Swapping residues in a nanobody against an HMA domain, one candidate at a time

The target is an HMA domain-containing protein from Cyanophyceae, and the chain used here may be just one domain of it. HMA domains are small folds best known for handling metal ions.

Target sequence: MTVEIKVTSMVCQACANTVTKAIKSLDAEADIKINLETKIVNINGTPSETEIKEAIAAVGHTVD

The binder is a nanobody, a single antibody domain that usually grips its target with three loops, CDR1, CDR2 and CDR3.

Starting binder sequence: QVQLVESGGGLAQAGGSLRLSCAASGRTSSIAIMAWFRQPPGKEREFVAAGEWRGGSTYYADSVKGRFTISRDNAKNTVYLQMNSLKPEDTAVYYCAALLRLSSRGSNRSLYWGQGTQVTVSS

Predicted starting complex, target first:
Amino acid sequence: MTVEIKVTSMVCQACANTVTKAIKSLDAEADIKINLETKIVNINGTPSETEIKEAIAAVGHTVD
Amino acid sequence: QVQLVESGGGLAQAGGSLRLSCAASGRTSSIAIMAWFRQPPGKEREFVAAGEWRGGSTYYADSVKGRFTISRDNAKNTVYLQMNSLKPEDTAVYYCAALLRLSSRGSNRSLYWGQGTQVTVSS
């Protein structure tokens, strides 16, 4: 249900928006919270951690 | 679940243009994002561009912004990379990738790769 992922390449709000859109492409109803200071993304939805990591990579971001 | 075939690679002069194509087959209705990556000689594979299959959002690496454009043809299940103002540093094997939505039973993978097409830009 809840997945927590660190996205080390995420340095600004535009990056956070991109990551959010990528995850929403898998599950439009996902609840996504992003902290830019820690680079932590919290996801509550249907995608697995692996699927979320692949979505983030597909739009050019690095997952720890 | 999905097969991707790249084409359109080849030799170009600096300042020139090429258009890459990636034809998708199989479970194409599950595609959420199509992307292009490249692997320059002796370097790791790097992100180039991506686009949402059903939306209008596109994403570009800084090194290609303003020069490359990702687009799609829904009737042909094909995504394109228009590469303008080519530079020698654009020389690489270009890979198409597809991110599939959660509709597949039991799959741990949502990102699928093509075989690659060589692009060489001479000065």
């Amino acid at each position: 249900m809840t997945v927590e992922i660190k996205v080390t390449s995420m340095v600004c709000q535009a990056c956070a928006n991109t990551v959010t859109k990528a995850i929403k492409s898998l599950d439009a109803e996902a609840d996504i919270k992003i902290n830019l200071e820690t680079k932590i993304v919290n996801i509550n939805g249907t995608p697995s951690e692996t699927e979320i990591k692949e979505a983030i990579a597909a739009v050019g971001h690095t997952v720890d | 679940q999905v097969q991707l075939v790249e084409s359109g690679g080849g030799l170009a002069q600096a300042g020139g243009s090429l258009r890459l194509s990636c034809a998708a087959s199989g479970r194409t209705s599950s595609i959420a994002i199509m992307a292009w990556f490249r692997q320059p000689p002796g370097k790791e594979r790097e992100f180039v561009a991506a686009g949402e299959w059903r939306g209008g959002s596109t994403y570009y690496a800084d090194s290609v912004k303003g020069r490359f454009t990702i687009s799609r043809d829904n009737a042909k299940n094909t995504v394109y990379l228009q590469m303008n103002s080519l530079k020698p540093e654009d020389t690489a094997v270009y890979y198409c990738a597809a991110l599939l939505r959660l509709s597949s039973r039991g799959s741990n993978r949502s990102l699928y790769w093509g075989q690659g097409t060589q692009v060489t830009v001479s000065s």

Residues in both chains are numbered simply by counting along the sequence shown, not by an antibody scheme. Nobody has measured binding for any of these designs: the structures and the verdicts on binding alike are computed predictions.

The nanobody sits across two helices of the target. One offers Thr18, Lys21, Ala22, Ser25 and Leu26; the other offers Thr50, Glu51, Glu54, Ala55, Ala57, Ala58 and Val59, with Ser48 and Gly60 in the loops beside it. So the surface is a greasy strip of small residues, with a positive charge on one side and two negative charges on the other. In the starting model, the binder's CDR3 lies along Leu26, Glu51, Glu54 and Ala55, while CDR1, CDR2 and the framework residue Phe47 cover the rest. Each candidate below changes the current lead, which at first is the starting design. Try to guess each answer before reading on.

Begin in CDR3, where the binder's Leu102 rests against Pro47 and Glu51 of the target. The swap is L102P, one greasy residue for a stiffer one. Does it weaken or strengthen the association of the binder with the target? It strengthens it, according to the prediction, and L102P is carried into the current lead. In the model, Pro102 keeps its contact with Glu51 but trades Pro47 for Leu26. Proline is both apolar and rigid, so it may hold this part of the loop where it can cover the greasy Leu26.

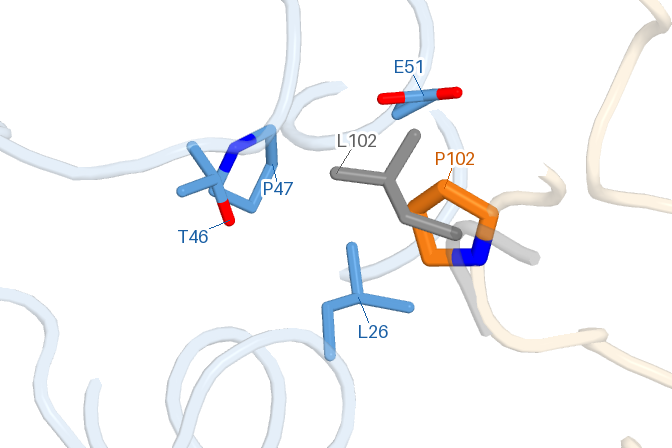
Close-up of L102P, with the old side chain in gray, the new one in orange and the target's Leu26, Thr46, Pro47 and Glu51 in blue. These views use one predicted model apiece and draw its polar contacts as dashes; the text counts only contacts that most of the models share.

Next come three swaps at once: Y59F/N108K/R109H. Tyr59, in CDR2, packs against the target's Thr18 and Val59. Asn108 and Arg109, in CDR3, make only glancing contact, the first with Glu51 and the second with Glu54. What consequence does the trio have for the binding of the binder to the target? Binding is predicted to become stronger, and all three swaps join the current lead. Phe59 holds on to Thr18 and Val59 and adds Lys21. Lys108 lightly touches Thr50, Glu51 and Glu54, and His109 now packs on Glu54 and hydrogen-bonds to it. That new bond is a plausible source of the gain, but the three swaps arrived together, so none can claim it alone.

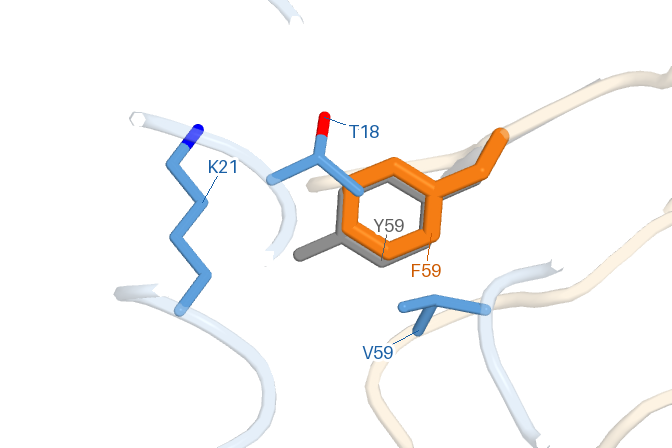
Close-up of Y59F, one of the three swaps, with the target's Thr18, Lys21 and Val59.

Is the lysine at position 108 pulling its weight? It lies lightly near Thr50, Glu51 and Glu54, two of them negatively charged. If K108S went into the binder, removing the positive charge, would the complex with the target be more or less stable? About equally stable, the prediction says, so the current lead keeps Lys108. Ser108 brushes the same three target residues. The contact is slight with either side chain, which probably leaves the charge little to do.

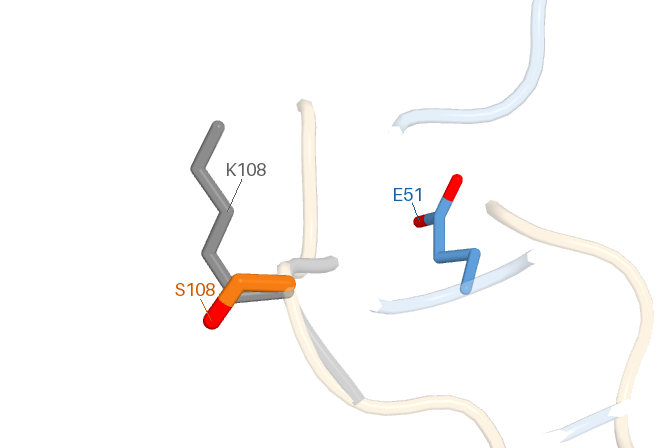
Close-up of K108S, with the target's Glu51.

Now take Leu100, also in CDR3, whose only contact is a faint one with the target's Leu26. Proline was just seen two positions further along, at 102. So if L100P is introduced, does binding go down? Yes, it is predicted to drop a long way, and the current lead stays as it was. Pro100 still grazes Leu26, so the local contact hardly changes. The differences lie elsewhere: Leu99 moves off Leu26 and onto Ala58, Ala32 loses Ser25, and Ser57 loses a hydrogen bond to Lys21, although His109 gains packing and a hydrogen bond at Glu51. Proline restricts the backbone, so the likely trouble is a reshaped loop, not a lost side chain.

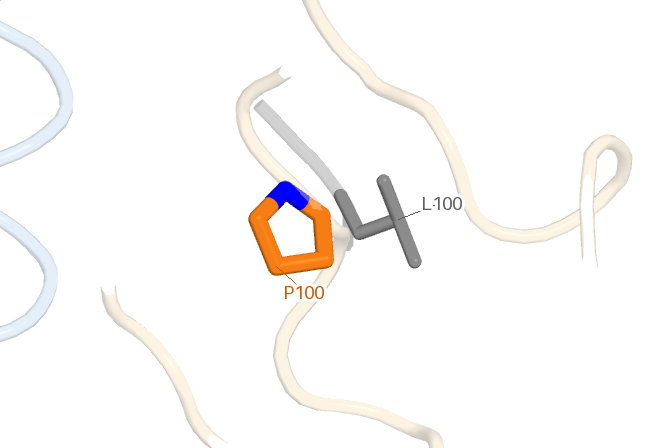
Close-up of L100P, where no target residue lies close enough to be drawn.

The same leucine can be changed more gently. L100V keeps the side chain greasy and merely shortens it, at a spot that only skims Leu26. Does this candidate weaken or strengthen the association? Neither, by the prediction, and Leu100 stays in the current lead. Val100 skims Leu26 just as the leucine did. With so little contact at stake, a small change in size probably has little to act on.

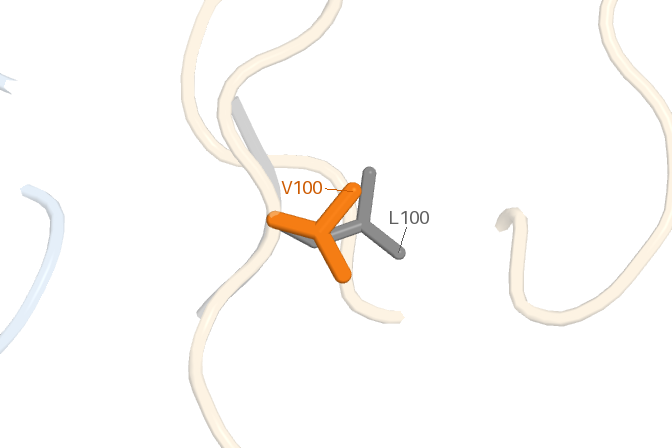
Close-up of L100V, where no target residue lies close enough to be drawn.

One position back, Leu99 is far more involved, packing on the target's Leu26, Glu54 and Ala55. The swap L99F offers a larger, aromatic side chain to the same greasy neighborhood. What consequence does it have for binding? Binding is predicted to become much weaker, and the current lead keeps Leu99. The model of this candidate is too uncertain for its contacts to be read. A reasonable inference is that phenylalanine is too bulky for a place that leucine fills well.

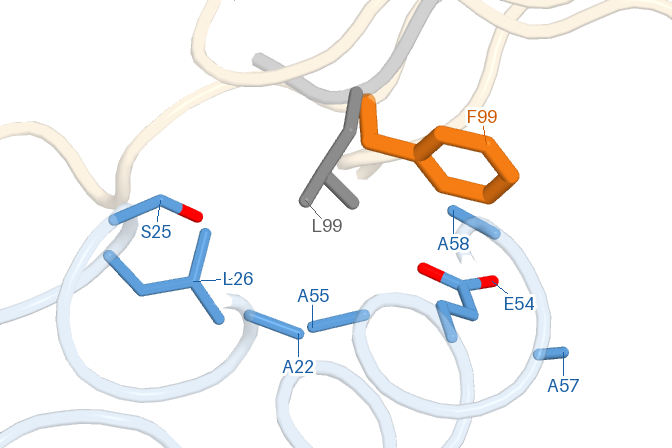
Close-up of L99F, laid onto the earlier design's pose, with the target's Ala22, Ser25, Leu26, Glu54, Ala55, Ala57 and Ala58.

Over in CDR1, Ile33 packs on Ala22 and Ser25. The swap I33Y again exchanges an aliphatic side chain for a larger aromatic one. Would the complex be more or less stable? More stable, the prediction says, and I33Y is carried forward. Tyr33 keeps Ala22, gives up Ser25 and reaches Val59 on the other side of the site. Around it, Glu52 forms a salt bridge with Lys21, Leu99 trades Glu54 for Ala58, and Ser110 settles against Leu26, while Ala32 loses Ser25 and Phe37 loses Ala58. The longer tyrosine probably helps by spanning Ala22 and Val59, though the changes around it may matter as much.

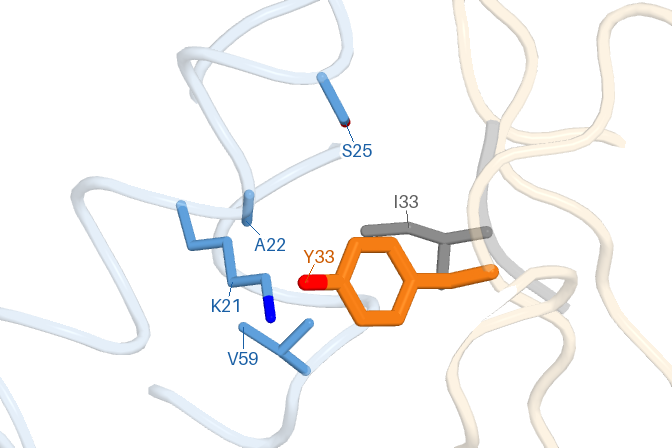
Close-up of I33Y, with the target's Lys21, Ala22, Ser25 and Val59.

The target's Lys21 looks like an invitation to add negative charge. Ser57, in CDR2, only just reaches it, and the swap S57D puts an acid there. So does introducing S57D make binding go down? No, it is predicted to hold steady, and Ser57 stays in the current lead. Asp57 does form a salt bridge with Lys21 in the model. Since Glu52 already pairs with that lysine in the lead, a second acid may simply be redundant.

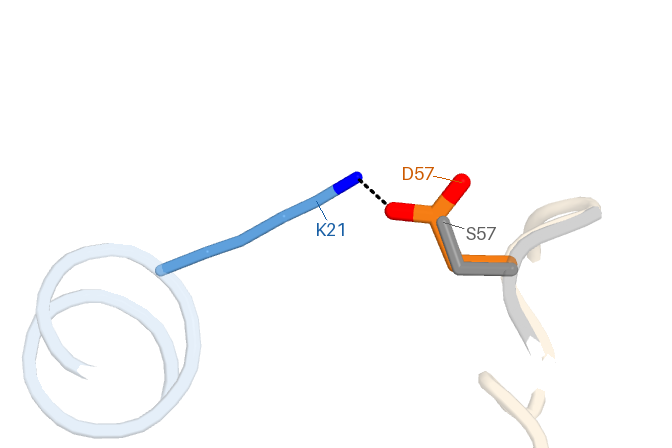
Close-up of S57D, with the target's Lys21.

Leu111, near the end of CDR3, does two jobs: its backbone hydrogen-bonds to Glu54, and its side chain packs on Glu54 and Ala58. The swap L111K sets a positive charge beside that glutamate. Does it weaken or strengthen the association? It is predicted to weaken it severely, so Leu111 stays. The contacts of Lys111 can't be read with confidence. The likely reason is that a long, charged chain is a poor substitute for a compact, greasy one against Ala58, even with an acid nearby.

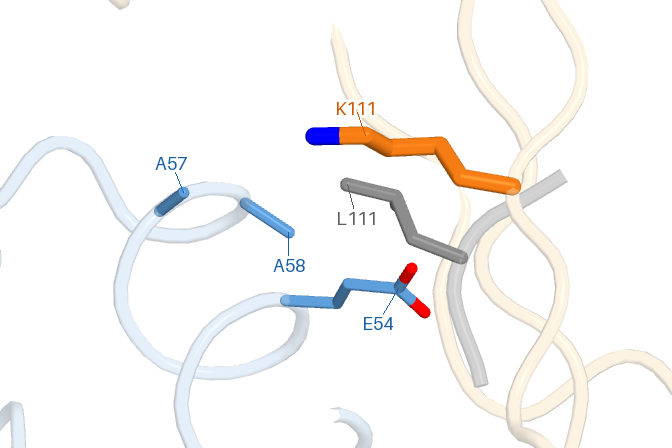
Close-up of L111K, with the target's Glu54, Ala57 and Ala58.

What about a ring in the same place? L111H replaces the leucine, still packed on Glu54 and Ala58, with a polar aromatic side chain. What consequence does it have for binding? Again a much weaker complex is predicted, and the lead is unchanged. Here too the model gives no trustworthy contacts. Histidine is more polar than leucine and differently shaped, and either property could spoil the fit.

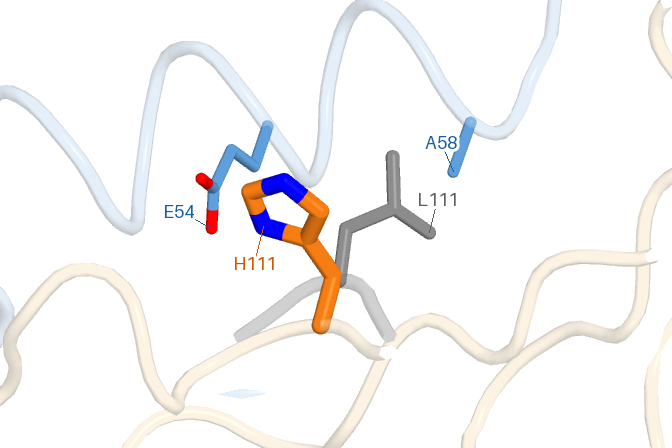
Close-up of L111H, laid onto the earlier design's pose, with the target's Glu54 and Ala58.

Arg101, in CDR3, has only a light touch on Ser25 and Leu26. The swap R101L gives up its charge for a greasy side chain, next to a greasy target residue. Would the complex be more or less stable? Much less stable, by the prediction, and Arg101 stays in the lead. Leu101 merely grazes Ser25, and Ser110 no longer packs on Leu26. Those are small losses for so large a drop, and the contacts don't fully explain it.

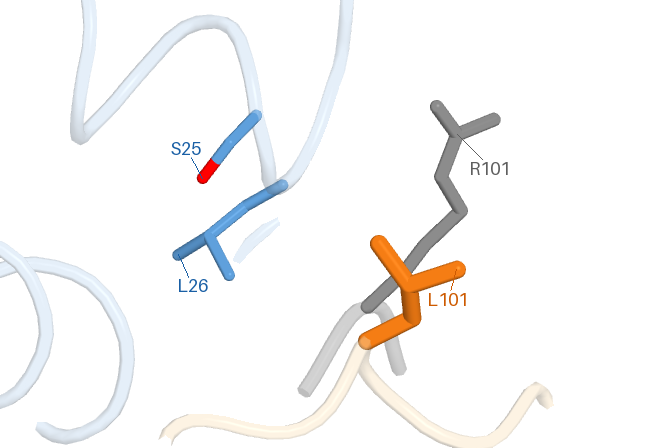
Close-up of R101L, with the target's Ser25 and Leu26.

Another trio follows: E52S/L99F/S107P. In the current lead, Glu52 makes the salt bridge with Lys21, Leu99 packs on Leu26, Ala55 and Ala58, and Ser107 faintly touches Glu51. So if all three swaps are introduced, does binding go down? Yes, a large drop is predicted, and none of them is kept. No new contacts can be read with confidence. L99F was costly by itself in an earlier lead, so it probably contributes here, but the shares of E52S and S107P can't be separated.

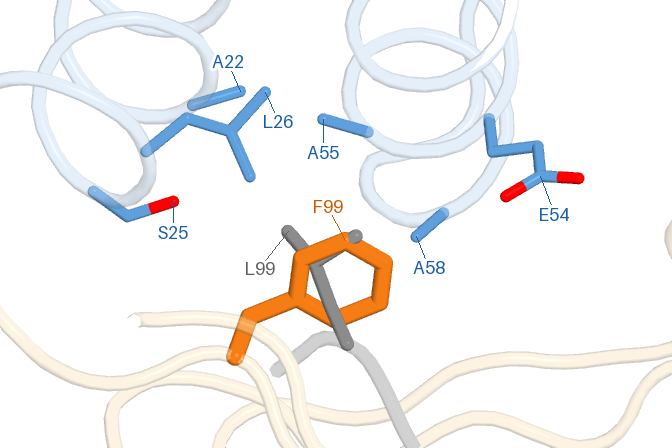
Close-up of L99F, one of the three swaps, with the target's Ala22, Ser25, Leu26, Glu54, Ala55 and Ala58.

Ala35, in CDR1, just meets the target's Ala58. The swap A35I enlarges it, offering more greasy surface to a greasy neighbor. Does it weaken or strengthen the association? It is predicted to weaken it greatly, and Ala35 remains. Ile35 does pack on Ala58, but Tyr33 comes away from Ala22 and Leu111 from Ala58. The added bulk probably crowds out neighbors that were already doing the work.

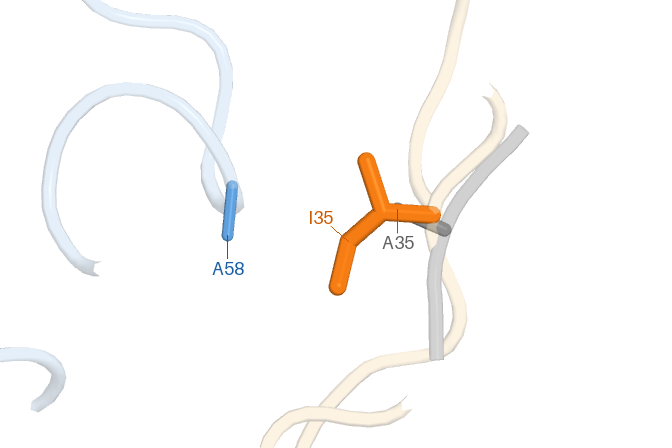
Close-up of A35I, with the target's Ala58.

Now Y33L/S107H/S110Y. Tyr33 packs on Ala22 and Val59, and Ser107 lightly touches Glu51. Ser110 is busy for its size: it packs on Leu26 and Glu51, its side chain hydrogen-bonds to the backbone of Glu51, and its own backbone hydrogen-bonds to Glu54. What consequence does the trio have for binding? Binding is predicted to become far weaker, and the current lead stands. The new contacts are too uncertain to describe. Tyrosine is much larger than serine, so crowding at 110 is one possibility, but nothing here isolates it from the other two swaps.

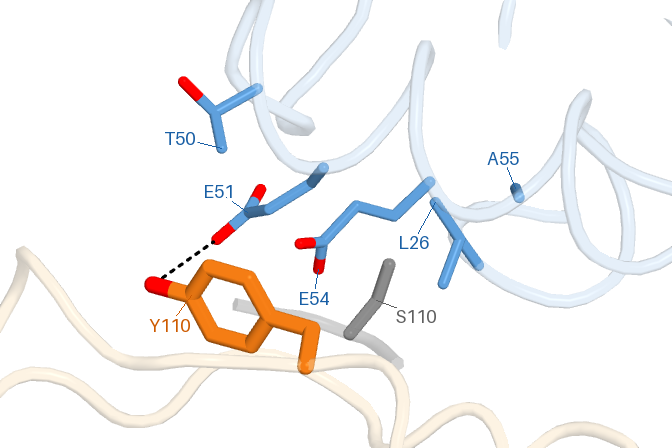
Close-up of S110Y, one of the three swaps, with the target's Leu26, Thr50, Glu51, Glu54 and Ala55.

The lead has changed since position 108 was last examined, and Lys108 now lies lightly near Ser48, Thr50 and Glu51. If K108S went in at this stage, would the complex be more or less stable? About equally stable, the prediction says once more, and Lys108 remains. Ser108 brushes the same three residues. Contact this light still seems to leave the charge without much influence.

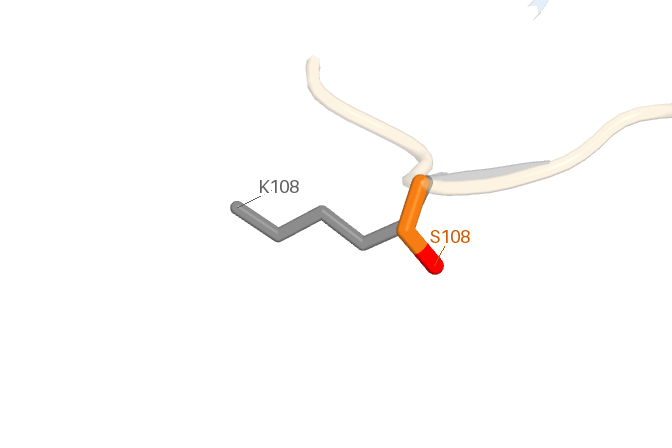
Close-up of K108S in the newer lead, where no target residue lies close enough to be drawn.

Return to Leu111, with its backbone bond to Glu54 and its side chain on Glu54 and Ala58. The swap L111F keeps the side chain greasy but makes it larger and aromatic. So does binding go down? Yes, it is predicted to drop sharply, and Leu111 stays. No contacts can be assigned with confidence. Greasiness alone is evidently not enough in this prediction; leucine's size and shape probably matter too.

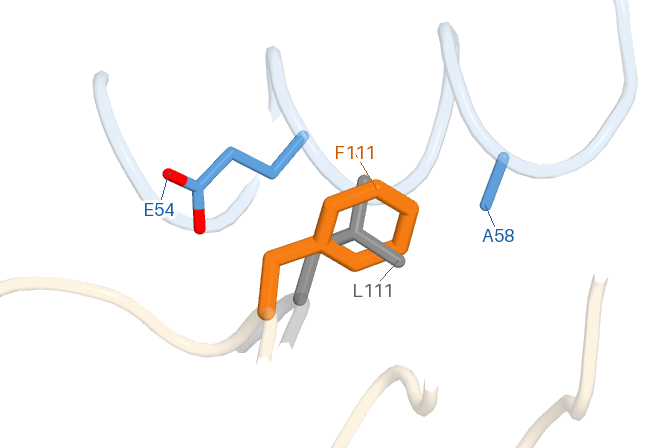
Close-up of L111F, with the target's Glu54 and Ala58.

That makes the current lead the best design overall. It carries L102P, Y59F/N108K/R109H and I33Y, and it is predicted to bind far better than the starting design.

Final binder sequence: QVQLVESGGGLAQAGGSLRLSCAASGRTSSIAYMAWFRQPPGKEREFVAAGEWRGGSTFYADSVKGRFTISRDNAKNTVYLQMNSLKPEDTAVYYCAALLRPSSRGSKHSLYWGQGTQVTVSS

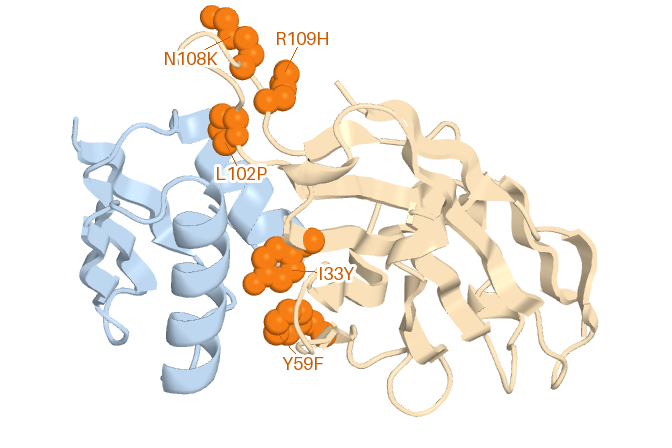
The whole final complex, with the target in pale blue, the binder in pale orange and the side chains that differ from the start as orange spheres.

So what does this target want from a binder? The predictions favor compact, greasy side chains from CDR3 along the strip between the helices. Leucine suits position 99, against Leu26, Ala55 and Ala58, and position 111, against Glu54 and Ala58. Phenylalanine is predicted to be costly at both, as are lysine and histidine at 111. Proline at 102 suits Leu26 and Glu51, yet at 100 it is best avoided, although valine is tolerated there.

Larger aromatic side chains belong elsewhere: tyrosine at 33, across Ala22 and Val59, and phenylalanine at 59, over Thr18, Lys21 and Val59, though that second swap was only tried in company. Phe47, never varied, covers Val59 and Gly60.

For the charged edges, an acid at 52 pairs with Lys21, and a further one at 57 adds nothing noticeable. Histidine at 109 bonds to Glu54 in the model, with its own share of the gain untested. Ser110 is small and well bonded to Glu51 and Glu54, so keeping it looks prudent, though its replacement was never tried alone. The predictions also favor leaving Ala35 small and Arg101 in place, the latter for reasons the contacts leave open. Position 108 accepts lysine or serine equally, which makes it a reasonable place to adjust other properties of the binder.